# Side chain by side chain: a nanobody against an Enterococcus NUDIX hydrolase

The target is a NUDIX-family hydrolase from Enterococcus: MIKKKWIAGIVMLTQLDGTKLFLIKQEQGKMHLVSTPGSAEKTGLASILEVLKEEANIEISRLKLLELTNGVIAGTNVPLFVFELDEQVDVPNQLPEGYLWQSFGQMQKVIQKFEIEGMPYF

The starting binder is a nanobody (VHH): AVQLQASGGGFVQPGGSLRLSCAASGFTDSISATGWFRQAPGKEREFVSAITKVLLLTYYADSVKGRFTISRDNSKNTVYLQMNSLRAEDTATYYCAALDIRLNIDGNEYDYWGQGTQVTVSS

Modelled complex:
Amino acid sequence: MIKKKWIAGIVMLTQLDGTKLFLIKQEQGKMHLVSTPGSAEKTGLASILEVLKEEANIEISRLKLLELTNGVIAGTNVPLFVFELDEQVDVPNQLPEGYLWQSFGQMQKVIQKFEIEGMPYF
Amino acid sequence: AVQLQASGGGFVQPGGSLRLSCAASGFTDSISATGWFRQAPGKEREFVSAITKVLLLTYYADSVKGRFTISRDNSKNTVYLQMNSLRAEDTATYYCAALDIRLNIDGNEYDYWGQGTQVTVSS
Repeated sequence: MIKKKWIAGIVMLTQLDGTKLFLIKQEQGKMHLVSTPGSAEKTGLASILEVLKEEANIEISRLKLLELTNGVIAGTNVPLFVFELDEQVDVPNQLPEGYLWQSFGQMQKVIQKFEIEGMPYF
Repeated sequence: AVQLQASGGGFVQPGGSLRLSCAASGFTDSISATGWFRQAPGKEREFVSAITKVLLLTYYADSVKGRFTISRDNSKNTVYLQMNSLRAEDTATYYCAALDIRLNIDGNEYDYWGQGTQVTVSS
């Protein structure tokens, strides 16, 4: 079986009081990073932006790439794109079912599943 | 432009500790990761450790895992490398370097380099 390369993305939103929130996907009661299998037809960046736009209803024209790094899941390198949503709000906009804004601490618990190896290059 | 100032090197006995600092100044808004490399005389420069700016993910070369700890103080734009249980083979010039997400979107080389700081572990 040929395994697809996975790509992950994180969206950070800064509230007006300076508090930061992070987009997390919830499936079957479990929290994950937003992710998608890669394809030969699209870059990893294009693939993750498409999922953010179409599934999470994120206005991707307002995203700024802050950080590009990687993690290892089950022996496979997973590129991790970190965006800032260029919009400050008092209350985050309603997300589609299965998507949540979560604290940095909750996001860190999700990321603890990654094994970190090498250096932050792609 | 970004300027990186590395400091904290010195002479130490085997088993000792040192803490290196890398202070960044200038236009740092697009720095996404900061790390340490080292080069001993007659050897190629090698990766030691790095930390990312937003998620604070840490990376270590196998040779230093468990002995070195990298951390970041965002209020001071400074990255630290705590080096414990030092060995003679850790003797090298240590360089801090930073990755600028605007300059290196393909991510294969660090964009800014500081002057080195010498670490010497006497045998």

Residues are numbered sequentially along each chain, rather than by an antibody scheme. The target site includes a strand running from Leu65 to Asn70, hydrophobic residues such as Ile10, Val82 and Met107, and a loop from Ile116 to Phe122. The nanobody's CDR2 loop reaches all three areas, with further contacts from CDR1, CDR3 and the framework. All structures and effects described here are computed predictions, untested by experiment.

Each mutant is made from, and compared with, the best design so far, called the parent sequence.

## 1. Leu55→Arg

Leu55, in CDR2, nestles among target Ile10, Leu80, Val82, Met107 and Ile111, while its backbone hydrogen-bonds to Glu67. Replacing it with arginine brings a large predicted loss. No reliable binding arrangement emerges, probably because burying a charge among hydrophobic residues is costly.

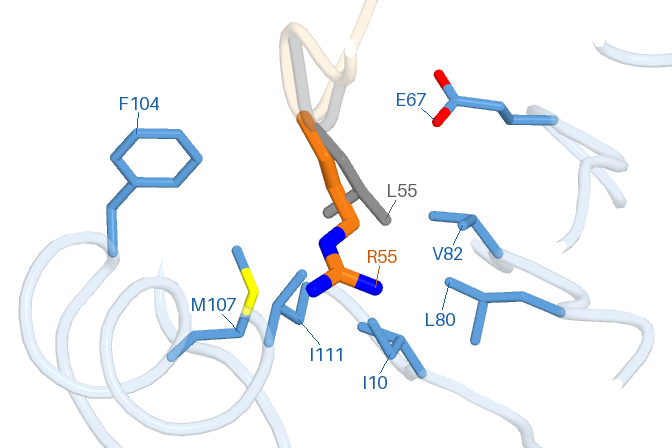
Leu55→Arg overlaid on the parent pose, with the old side chain gray, the new one orange, and target residues including Ile10, Val82 and Met107 blue. Throughout, dashed lines are the polar contacts of just the one model drawn; a bond that most other predictions lack is treated as absent in the text.

## 2. Leu55→Tyr and Gly107→Ser

The same leucine becomes tyrosine, while CDR3's Gly107, which grazes target Tyr121 and Phe122, becomes serine. Predicted affinity is far lower, and the binder's placement is uncertain. A bulky ring with a polar tip may fit poorly where leucine sits, though neither replacement is tested alone.

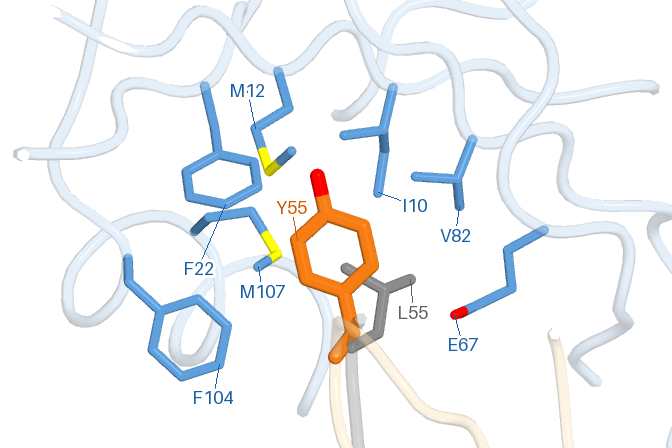
Leu55→Tyr overlaid on the parent pose, near target Ile10, Met12, Phe22 and Val82.

## 3. Ile105→Phe and Gly107→Asp

In CDR3, Ile105 brushes target Leu68, and Gly107 lies at the edge of Tyr121 and Phe122. The predicted effect of this pair is neutral. The new phenylalanine rests against target Phe122, which the aspartate only skims, so an added aromatic contact need not mean a better design.

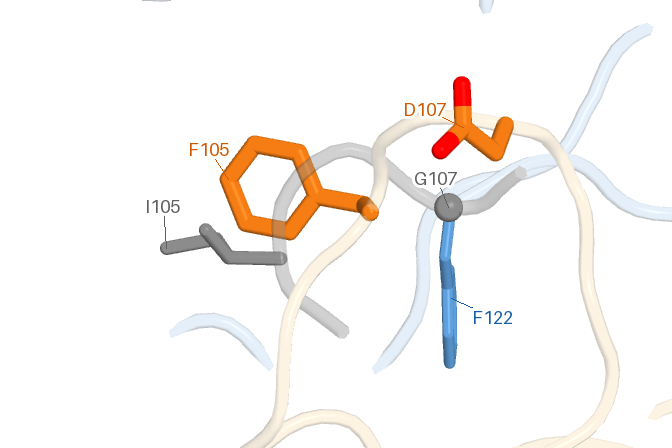
Ile105→Phe and Gly107→Asp beside target Phe122, with the old binder overlaid on the new pose.

## 4. Glu109→Gly

Glu109, in CDR3, has no lasting contact with the target. With glycine there, predicted affinity is essentially unchanged. The position stays out of the interface, and binder Ala33 loses its contact with target Pro120 at no apparent cost.

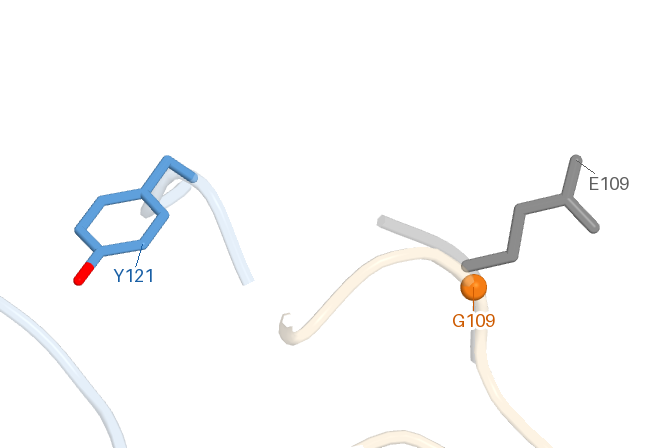
Glu109→Gly, shown with target Tyr121.

## 5. Asn108→Gly

The neighboring Asn108 makes only a glancing contact with target Tyr121. Removing its side chain gives neither a predicted gain nor a loss. Glycine has no steady partner, suggesting that the asparagine contributes little here.

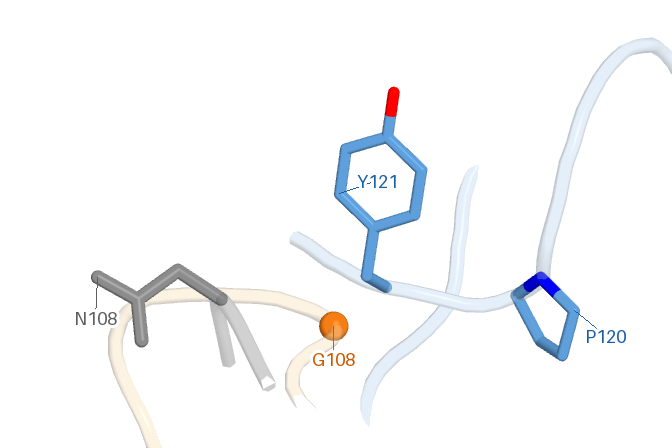
Asn108→Gly, shown with target Pro120 and Tyr121.

## 6. Tyr59→His

CDR2's Tyr59 hydrogen-bonds to target Thr69 and the Asn70 backbone, and lies against Ile116, Gly118, Met119 and Pro120. The histidine mutant is a comparable predicted binder. It keeps the packing and the Thr69 bond, and trades the Asn70 bond for one to the Gly118 backbone. Another polar ring can apparently do the same job.

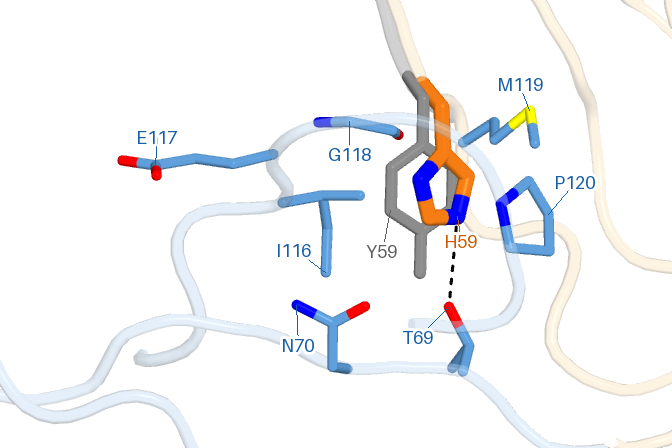
Tyr59→His among target Thr69, Asn70 and Ile116 through Pro120.

## 7. Asn108→Tyr

Binder Asn108, just within reach of target Tyr121, now becomes a large aromatic residue. Predicted affinity stays about level. The tyrosine merely brushes target Met119 and Phe122, probably burying little surface. Elsewhere, binder Thr52 gains a contact with target Thr69, and binder Ala33 loses Pro120.

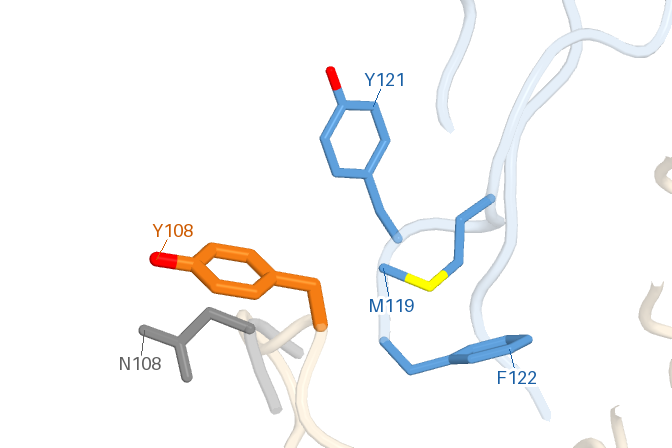
Asn108→Tyr near target Met119, Tyr121 and Phe122.

## 8. Ser32→Ile

Ser32, in CDR1, sits against target Glu67. The predicted effect of isoleucine is strongly negative, with no dependable model of the complex. A branched, hydrophobic side chain may crowd the glutamate, which also accepts hydrogen bonds from CDR2.

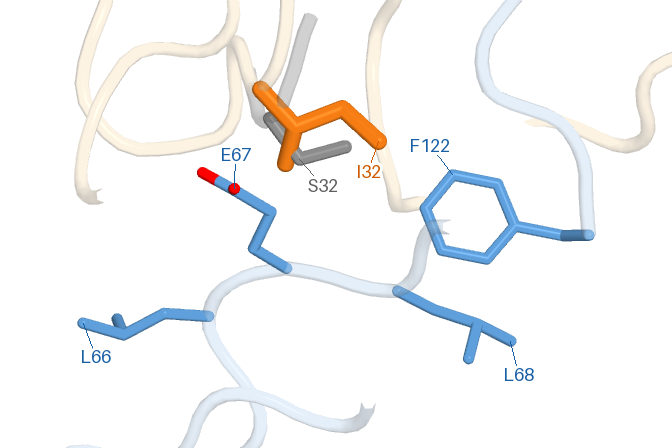
Ser32→Ile beside target Leu66, Glu67 and Leu68.

## 9. Leu55→Trp and Ile101→Ser

Binder Leu55 occupies the hydrophobic patch around target Val82, while CDR3's Ile101 leans on target Leu65 and Leu68. This mutant is a much poorer predicted binder and cannot be placed reliably. Tryptophan may be too large, serine may give up useful packing, or both.

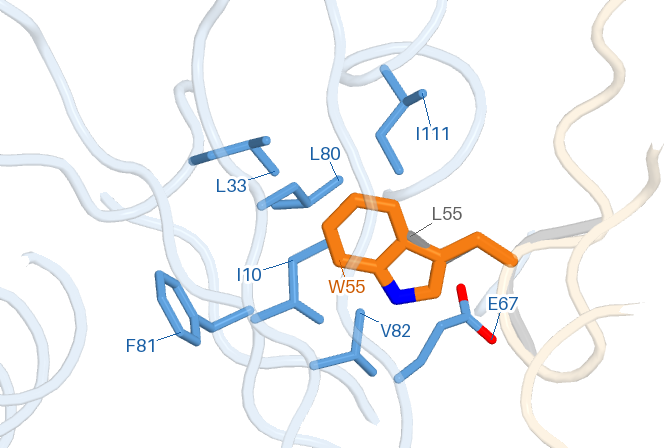
Leu55→Trp overlaid on the parent pose, near target Ile10, Leu80, Val82 and Ile111.

## 10. Asn108→Gly and Glu109→Gly

Binder Asn108 skims target Tyr121, and Glu109 has no regular partner. Turning both into glycine leaves predicted affinity much the same, so the starting design remains the parent sequence. Gly108 grazes target Phe122 and Gly109 stays clear, consistent with both original side chains being dispensable.

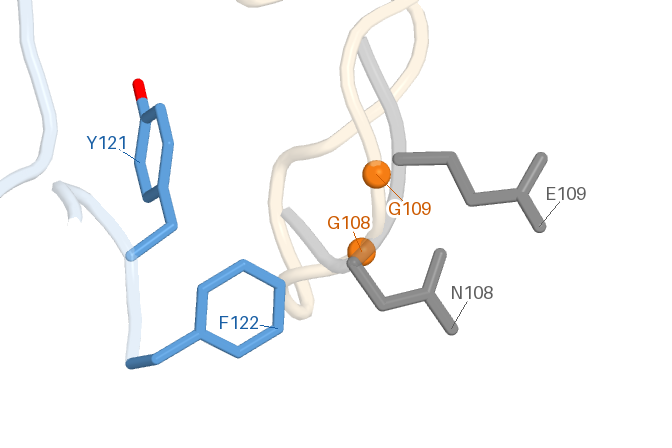
Asn108→Gly and Glu109→Gly, shown with target Tyr121 and Phe122.

## 11. Leu99→Lys

Leu99, in CDR3, lightly touches target Pro120 and Tyr121. Lysine delivers a predicted gain, and this mutant becomes the parent sequence.

Lys99 settles against Phe122, the last residue of the target chain shown. Its long, flexible, positively charged side chain may suit both the aromatic ring and the chain end. Other shifts could also matter: binder Phe47 meets target Pro120, binder Thr52 meets Thr69, and binder Tyr60 forms a backbone hydrogen bond with Gly118. Meanwhile, binder Ala33 and Tyr59 lose Pro120 and Met119, respectively.

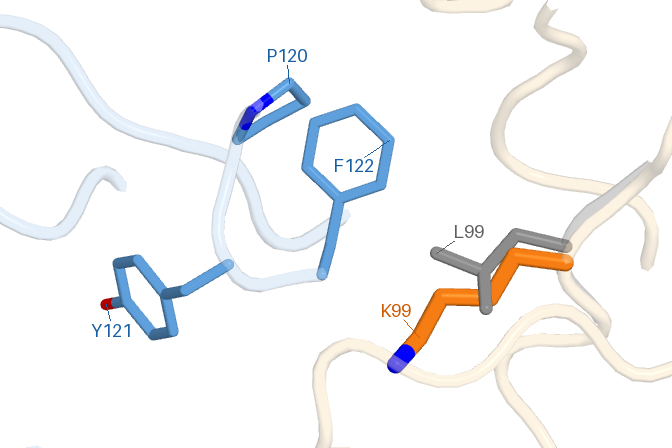
Leu99→Lys beside target Pro120, Tyr121 and Phe122.

## 12. Tyr59→Phe and Ile101→Leu

Binder Tyr59 hydrogen-bonds to target Thr69 and Asn70, and binder Ile101 now lies along Leu65, Leu66 and Glu67. These conservative replacements lower predicted affinity.

Leu101 keeps the same partners, whereas Phe59 contacts the target loop but cannot make tyrosine's hydrogen bonds. The recently gained contacts of binder Phe47, Thr52 and Tyr60 also disappear. The missing hydroxyl is a plausible cause, given that histidine is tolerated, but Leu101 may contribute.

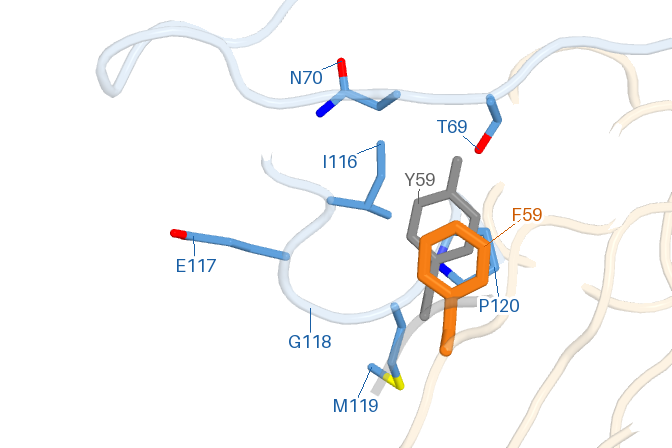
Tyr59→Phe among target Thr69, Asn70, Ile116 and Pro120.

## 13. Val54→Ile and Asp106→Tyr

CDR2's Val54 contacts target Leu66, Glu67 and Val82, while CDR3's Asp106 only just reaches Leu68. The predicted effect is positive, and both replacements enter the parent sequence.

Ile54 retains valine's contacts, including its backbone hydrogen bond to Glu67, and Tyr106 rests on target Leu68. Binder Tyr60 loses its bond to target Gly118. Either replacement could help by burying more hydrophobic surface.

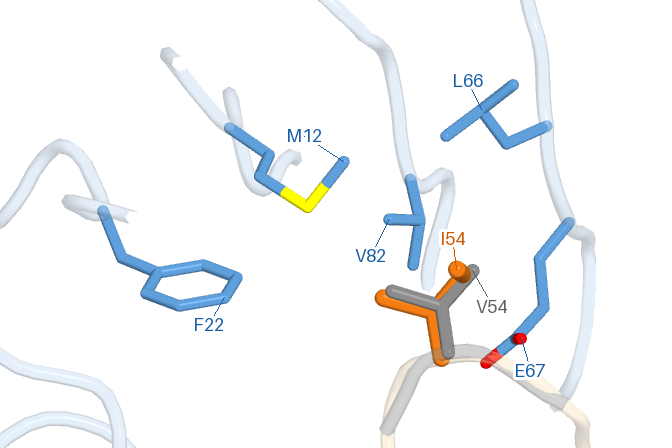
Val54→Ile near target Met12, Phe22, Leu66, Glu67 and Val82.

## 14. Ile105→Ser and Tyr106→Ser

Binder Ile105 now lies against target Leu65, and Tyr106 against Leu68. With serine at both positions, the predicted effect is neutral, and the parent sequence stays. The serines only brush target Phe122 and Tyr121, respectively. The contacts do not explain why the lost packing costs so little, which cautions against crediting Tyr106 for the preceding gain.

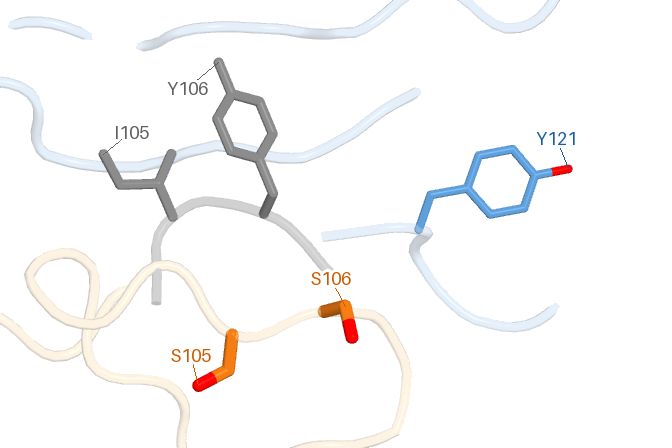
Ile105→Ser and Tyr106→Ser with target Tyr121, the old binder overlaid on the new pose.

## 15. Tyr59→Ser and Gly107→Leu

Binder Tyr59 bridges target Thr69 and Asn70 to Ile116, Gly118 and Pro120, while binder Gly107 grazes Phe122. The result is a predicted loss. Ser59 reaches only target Ile116, touching it and bonding to its backbone, and Leu107 skims Leu68 and Pro120. Serine is probably too short to replace the ring, although the leucine's effect is not isolated.

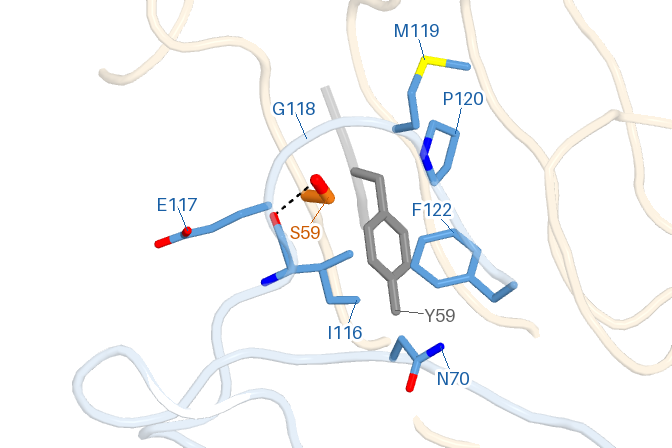
Tyr59→Ser near target Asn70, Ile116, Gly118 and Pro120.

## 16. Leu55→Pro

Binder Leu55 touches target Ile10, Val82 and Met107, and hydrogen-bonds through its backbone to Glu67. With proline, predicted affinity is far lower, and no convincing complex forms. Proline lacks both a backbone NH and leucine's reach, so it likely disrupts the hydrogen bond and the packing together.

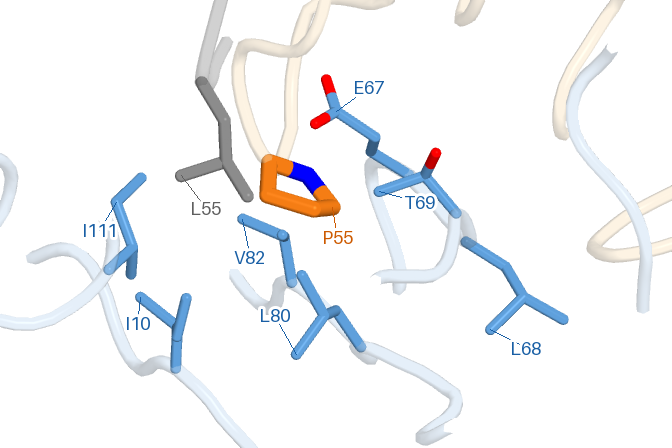
Leu55→Pro overlaid on the parent pose, near target Ile10, Glu67 and Val82.

## 17. Lys53→Ile

CDR2's Lys53 also uses its backbone to hydrogen-bond to target Glu67. The isoleucine mutant is a similar predicted binder and is not kept. The bond survives, suggesting that the main chain matters more here than the side chain.

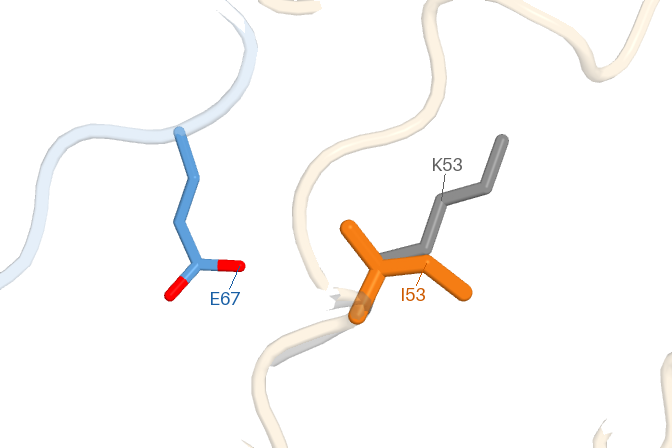
Lys53→Ile beside target Glu67.

## 18. Gly107→Ser and Asn108→Gly

Binder Gly107 lightly touches target Phe122, and Asn108 now rests on Met119. Predicted affinity is higher, and both replacements are carried forward.

Both new residues graze target Tyr121 and Phe122, and Gly108 also brushes Met119. Such faint contacts do not explain the gain, though CDR3 may adopt a more comfortable shape. Asn108→Gly is neutral in the starting design, so the benefit may depend on the serine or on the newer parent sequence.

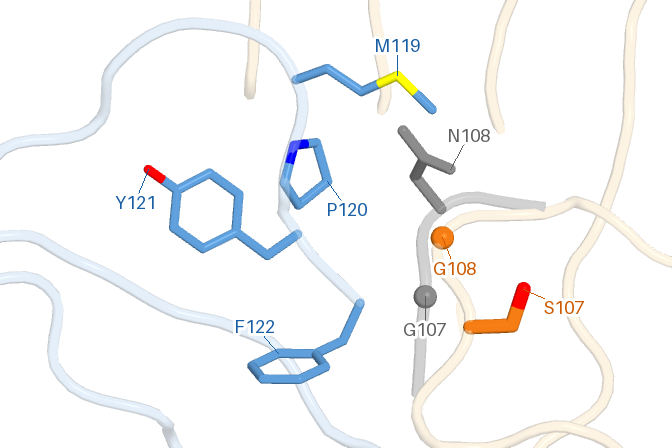
Gly107→Ser and Asn108→Gly beside target Met119 through Phe122.

## What this target wants from a binder

The best design overall is mutant 18: AVQLQASGGGFVQPGGSLRLSCAASGFTDSISATGWFRQAPGKEREFVSAITKILLLTYYADSVKGRFTISRDNSKNTVYLQMNSLRAEDTATYYCAAKDIRLNIYSGEYDYWGQGTQVTVSS

It carries Val54→Ile, Leu99→Lys, Asp106→Tyr, Gly107→Ser and Asn108→Gly. It is a far better predicted binder than the start, with a confidently modeled interface.

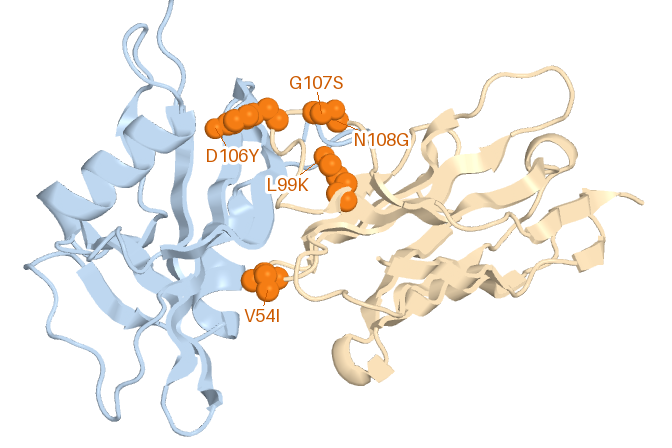
The final complex, with the target pale blue, the binder pale orange, and side chains that differ from the start as orange spheres.

The predictions favor an interface built around target Glu67, held by binder Thr52 and the backbone of residues 53 to 55. Beside it, they favor medium-sized aliphatic side chains: Ile54 against target Leu66 and Val82, and Leu55 against Ile10, Val82 and Met107. Every mutant with a charge, an aromatic ring or proline at binder position 55 fares much worse, as does enlarging Ser32 to isoleucine.

At binder position 59, the predictions prefer a ring that can hydrogen-bond, either tyrosine or histidine. Mutants containing phenylalanine or serine there lose ground. At position 99, they favor lysine over leucine, and in the final model it both contacts target Phe122 and hydrogen-bonds to its backbone. Binder Ile101 covers the target strand, while Phe37, Phe47 and Tyr110 gather around target Met119.

Binder positions 105 to 109 are more forgiving. The predictions favor Ser107 with Gly108 in the final design, but extra contacts in this stretch do not reliably raise predicted affinity.